# Substitutions in a minibinder against ribosomal protein uL18

The target was large ribosomal subunit protein uL18.

Target sequence: MLKKESRNELRKRKHARVRKKVFGTPERPRLCVFRSLKHIYAQIIDDTRGITLAAASTLSPEIRDRVGGKKNIEAARMVGQLIAEKAKERGITKVVFDRAGYKYHGRVAALADAAREGGLDF

Starting binder sequence: QILTLEMPFFKGEYDKLMKKLSPKERKALKVPKEQNGYYTVEVDEKALKELRKVYKSILKKAKKVSEFAPLMVMDVLEQLNQ

Every structure and binding outcome here came from computation rather than measurement.

## T4->I, E13->D and N36->D

In the starting binder, T4 (strand 1) and N36 (a loop) had no lasting target contact, while E13 (helix 1) grazed target T52. The step brought a predicted gain, and all three substitutions were kept. D13 hydrogen-bonded to target T52, D36 brushed target K12, and I4 stayed clear. The shorter acid at position 13 may have met the threonine better, though its effect was not isolated.

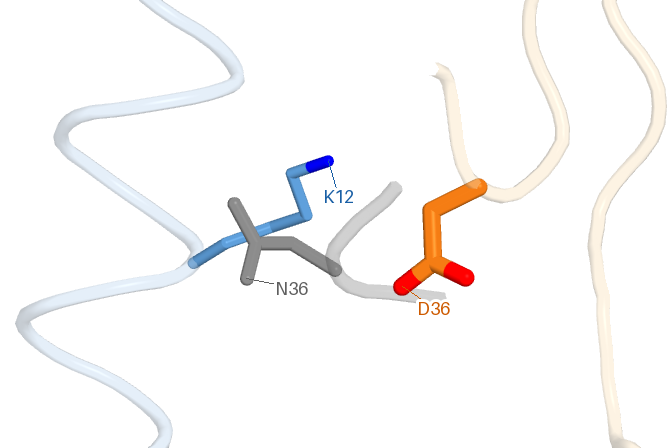
Binder N36->D near target K12, with the old binder overlaid on the new pose, the old side chain gray, the new orange and the target residue blue. Each close-up shows one of several predicted models, with close polar atoms joined by dashes; some don't hold up in repeat predictions, and the text doesn't count them.

## D13->R and Q82->M

Binder D13 held that hydrogen bond, and terminal Q82 skimmed target K38. A large predicted loss followed, and both substitutions were dropped. M82 rested against target K38, but R13 only grazed target I51 and T52 as the binder shifted. Long, positive arginine probably could not replace the short hydrogen-bond acceptor.

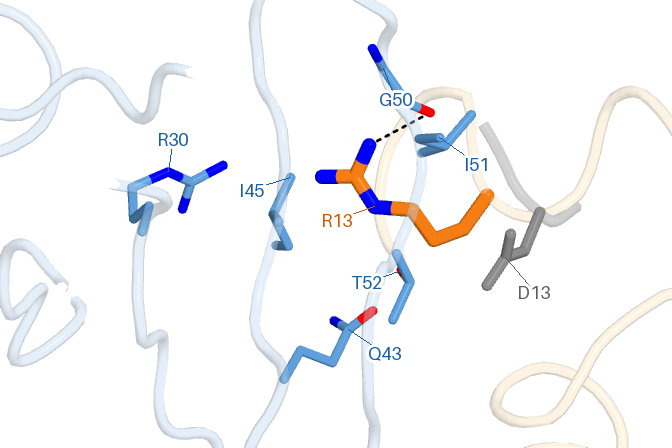
Binder D13->R near target I51 and T52.

## Q35->E and N81->Q

Neither binder Q35 (a loop) nor N81 (helix 4) touched the target consistently. Predicted binding was essentially unchanged, and neither substitution was kept. The new side chains also stayed off the target, which probably explained the indifference.

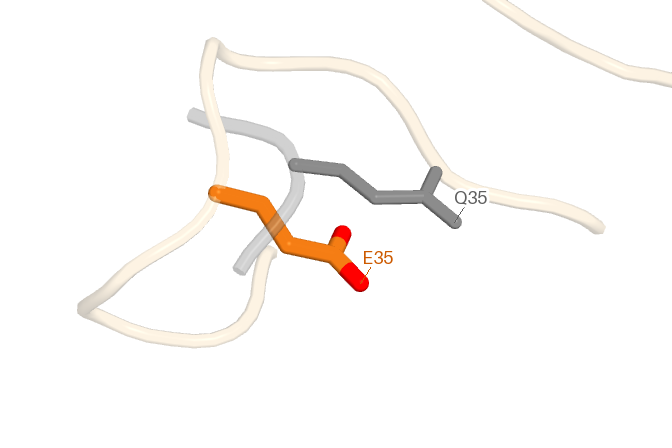
Binder Q35->E, overlaid on the new pose, with no target residue close enough to draw.

## L71->Y and M74->I

On binder helix 4, L71 lay against target Y41 and L59, and M74 against target L59. The pair was rejected after a predicted loss. Both replacements retained those partners, and Y71 added a hydrogen bond to target S60, but binder F10 left target I45, G50 and I51. Accommodating the larger ring may have displaced the binder.

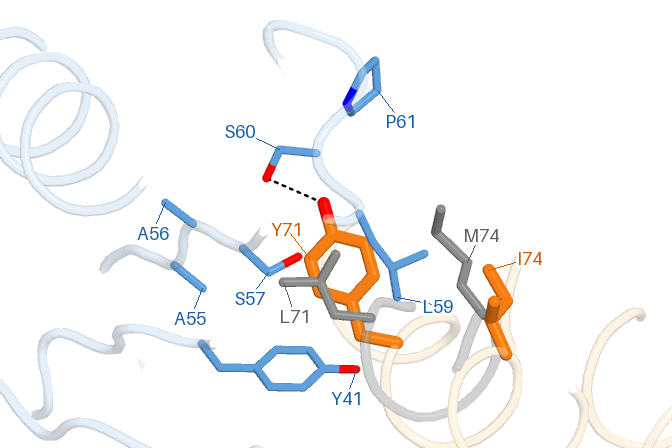
Binder L71->Y and M74->I near target Y41, L59 and S60.

## F10->L and D13->H

Binder loop residue F10 covered target Q43, I45, G50 and I51, while D13 bonded to target T52. The result was a predicted loss, so both were restored. H13 hydrogen-bonded to target Q43 and T52, but L10 reached only target I45. The added polar contact apparently did not repay the loss of a broad aromatic surface.

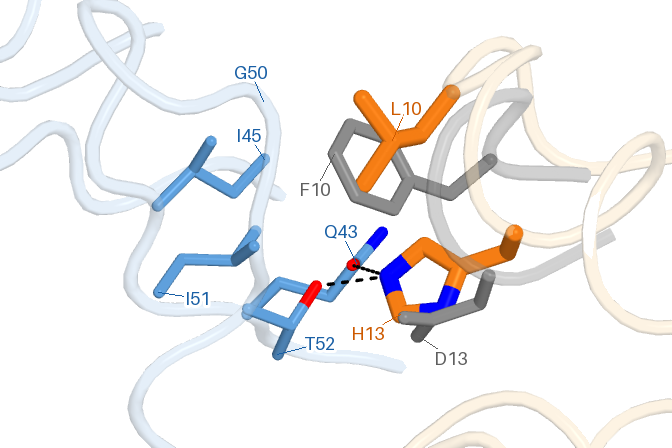
Binder F10->L and D13->H near target Q43, I45 and T52.

## E6->Q and D36->E

Binder E6 (strand 1) leaned on target L37 and hydrogen-bonded to its backbone; D36 brushed target K12. The prediction stayed about level, and the best design so far stood. Q6 kept the packing without the bond, and E36 had no steady partner, suggesting that the lost contacts mattered little in this pose.

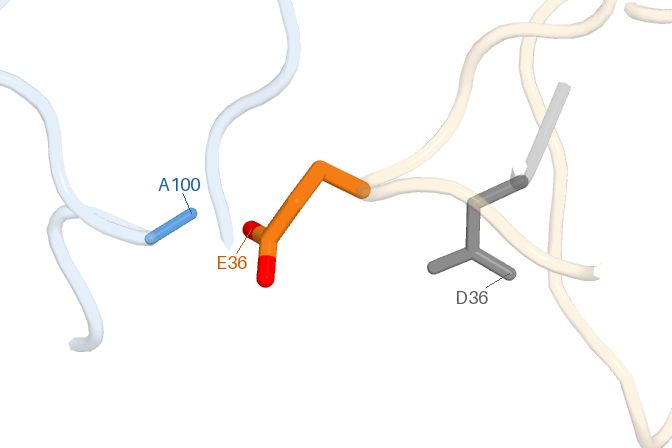
Binder D36->E near target A100, overlaid on the new pose.

## P8->V, E34->Q and E78->N

Binder P8 (strand 1) sat against target F34 and Y41, and loop residue E34 grazed target K12. Binder E78 (helix 4) hydrogen-bonded to target H39 and formed a salt bridge with target R64. This step gave a predicted loss and was discarded. In a shifted pose, V8 kept only target Y41, Q34 lost contact, and N78 kept only its hydrogen bond. Reduced packing or the missing charge pair could have been responsible.

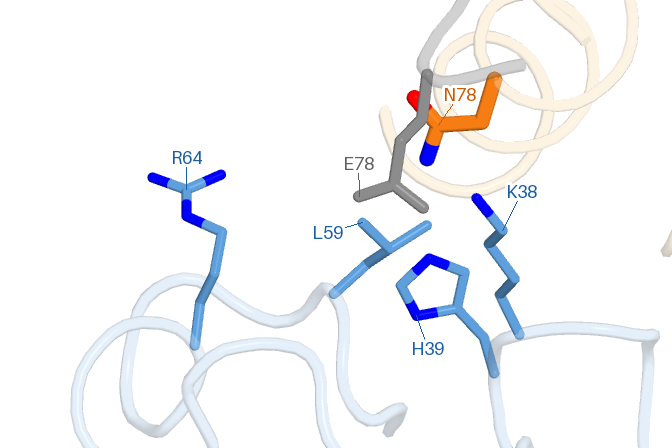
Binder E78->N near target H39 and R64.

## M7->G and V76->I

Binder M7 (strand 1) and V76 (helix 4) lacked stable target contacts. A predicted gain made this variant the best design so far. G7 grazed target F34, I76 remained off the interface, and binder L71 picked up target S57. These small changes did not clearly explain the gain.

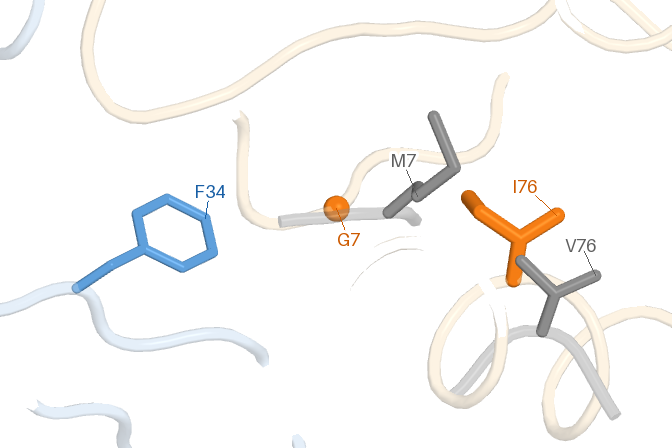
Binder M7->G and V76->I, shown with target F34.

## Y38->N and F68->L

Binder Y38 (strand 2) contacted target N8, K12 and F34, while F68 (helix 4) met target Q43, T52 and A55. The predicted loss was large, and neither substitution survived. The binder moved, with N38 touching target L37 instead and L68 losing target Q43. Removing two rings probably left too little surface to seat it.

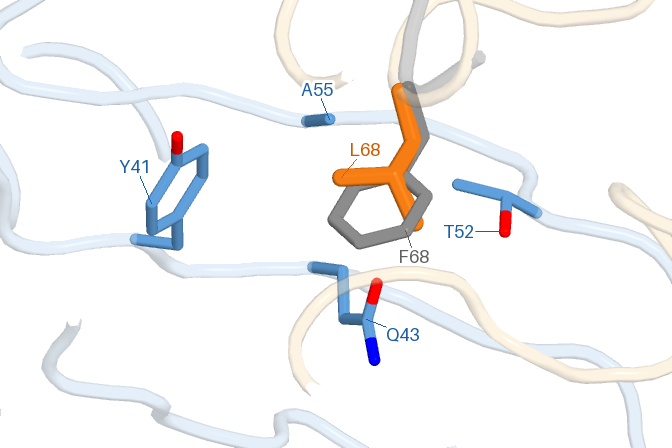
Binder F68->L near target Q43, T52 and A55.

## F10->L and Y38->F

Binder F10 still covered target Q43, I45, G50 and I51, and Y38 met target N8, K12 and F34. A large predicted loss ruled out the pair. L10 traded target Q43 for T52, and F38 traded target N8 for R11. Considerable packing remained, so the contacts explained little, although both variants containing L10 had fared worse.

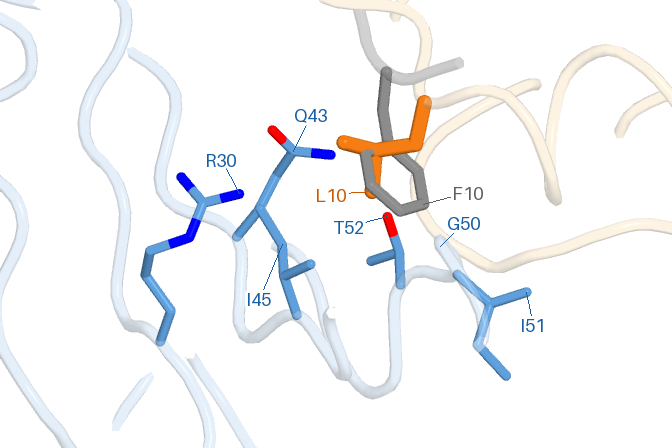
Binder F10->L near target Q43, I45, G50, I51 and T52.

## P8->F, S66->L and E67->M

Binder P8 rested on target F34 and Y41. In a binder loop, S66 skimmed target T52, while E67 bonded to the backbone of target A55 and paired with target K86 and R90. The step was discarded with a large predicted loss. No reliable pose emerged, so crowding at position 8 and the removal of E67's charge remained only possible causes.

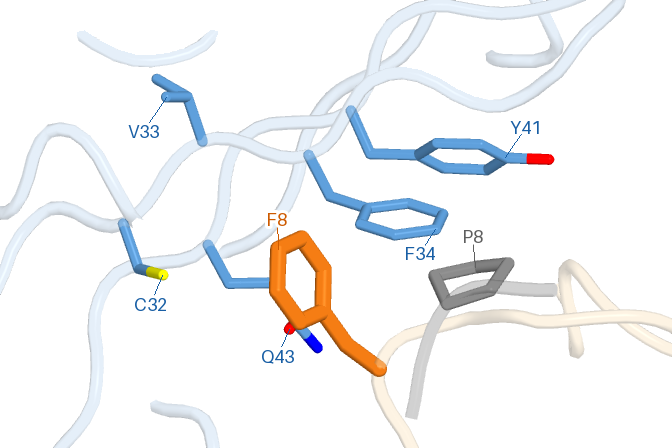
Binder P8->F, shown with target F34 and Y41.

## G37->F and Q82->Y

Binder loop residue G37 lightly touched target F34, as Q82 did target K38. The pair produced a predicted gain and was carried forward. F37 nestled against target H15, C32, F34 and A100, with a backbone hydrogen bond to target Q43. The binder resettled, and its D36 now formed salt bridges with target R19 and R30. Since Y82 made no steady contact, the ring covering a largely nonpolar patch was a plausible explanation, though it was never tested alone.

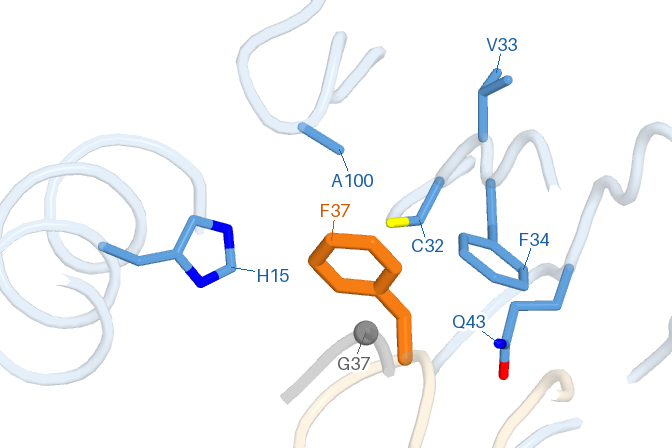
Binder G37->F near target H15, C32, F34 and A100.

## D36->N and L71->W

Binder D36 paired with target R19 and R30, despite lying near the target's acidic D47 and D98; binder L71 touched target S57 and L59. A predicted loss left the best design so far in place. N36 managed only a hydrogen bond to target R30. W71 spread across more of the target, but binder E67 lost its salt bridges. The extra packing apparently could not offset the missing charge pairs.

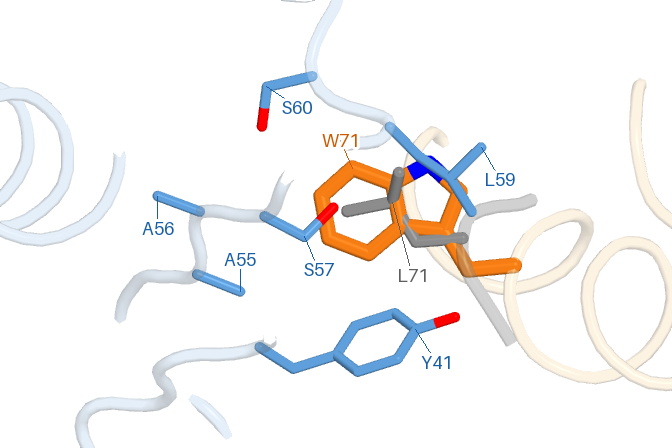
Binder L71->W near target Y41, S57 and L59.

## K11->Q and D75->L

Binder K11 (helix 1) lay against target G50, and D75 (helix 4) hydrogen-bonded to target S36 and Y41. This variant suffered a large predicted loss and was set aside. It could not be placed confidently on the target. Leucine's side chain cannot accept hydrogen bonds from those hydroxyls, a plausible cause, although Q11 may have contributed.

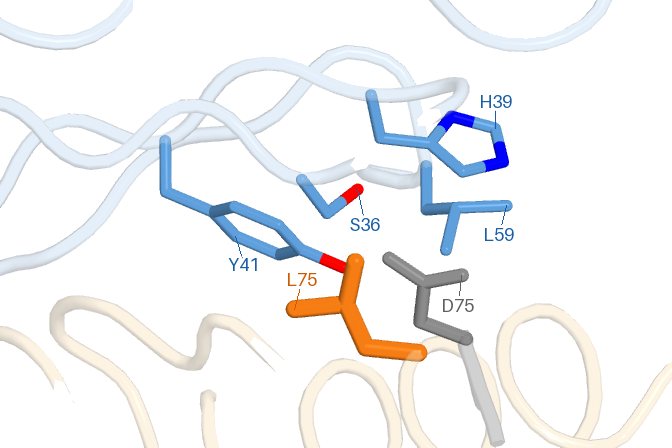
Binder D75->L, overlaid on the earlier pose, near target S36, H39 and Y41.

## E6->N and D36->K

Binder E6 now contacted target F34 and S36, and D36 bridged target R19 and R30. Both were restored after a large predicted loss. In the altered pose, N6 merely brushed target N8, R11 and F34, and K36 grazed target K12. The two arginines probably repelled the reversed charge.

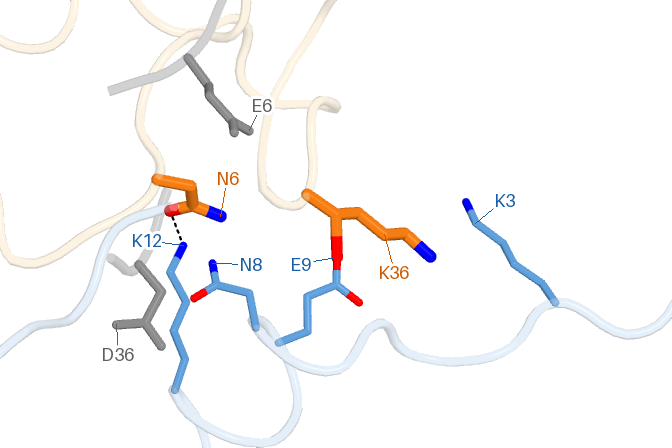
Binder E6->N and D36->K near target N8 and K12, overlaid on the new pose.

## F10->A and F68->I

Binder F10 lay on target Q43, T52 and A55, and F68 on target A54, A55, K86 and R90. The outcome was a large predicted loss, and the pair was rejected. A10 moved to target G50 and I51, while I68 met target Y41, Q43, T52 and A55. Binder F9 lost its backbone bond to target Q43. The smaller side chains probably could not hold the earlier pose.

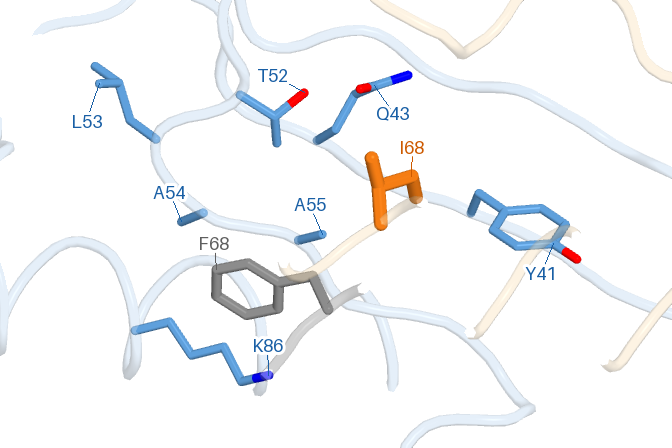
Binder F68->I near target Y41, Q43, T52 and A55.

## What the target wants from a binder

The best design overall carried T4->I, M7->G, E13->D, N36->D, G37->F, V76->I and Q82->Y, with a confidently modelled interface and a large predicted gain over the start.

Final binder sequence: QILILEGPFFKGDYDKLMKKLSPKERKALKVPKEQDFYYTVEVDEKALKELRKVYKSILKKAKKVSEFAPLMVMDILEQLNY

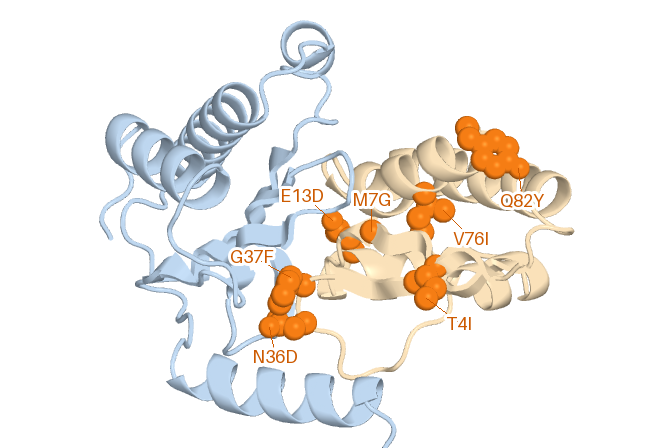
The final complex, with the target pale blue, the binder pale orange and side chains that differ from the start as orange spheres.

Substitutions were always tested in groups, so individual preferences remained inferences. The predictions favored aromatic rings at binder positions 10 and 68, around target A55, and at 37 and 38, around target F34. They also favored compact binder P8 against target F34 and Y41, and medium-sized nonpolar binder L71 and M74 against target L59.

Around this packing, they favored binder acids with specific partners: D36 with target R19 and R30, E67 with target K86 and R90, D75 with target S36 and Y41, and E78 with target H39. The changes to avoid, by these predictions, were shrinking the aromatic residues, neutralizing or reversing those acids, and placing bulky rings at binder positions 8 or 71.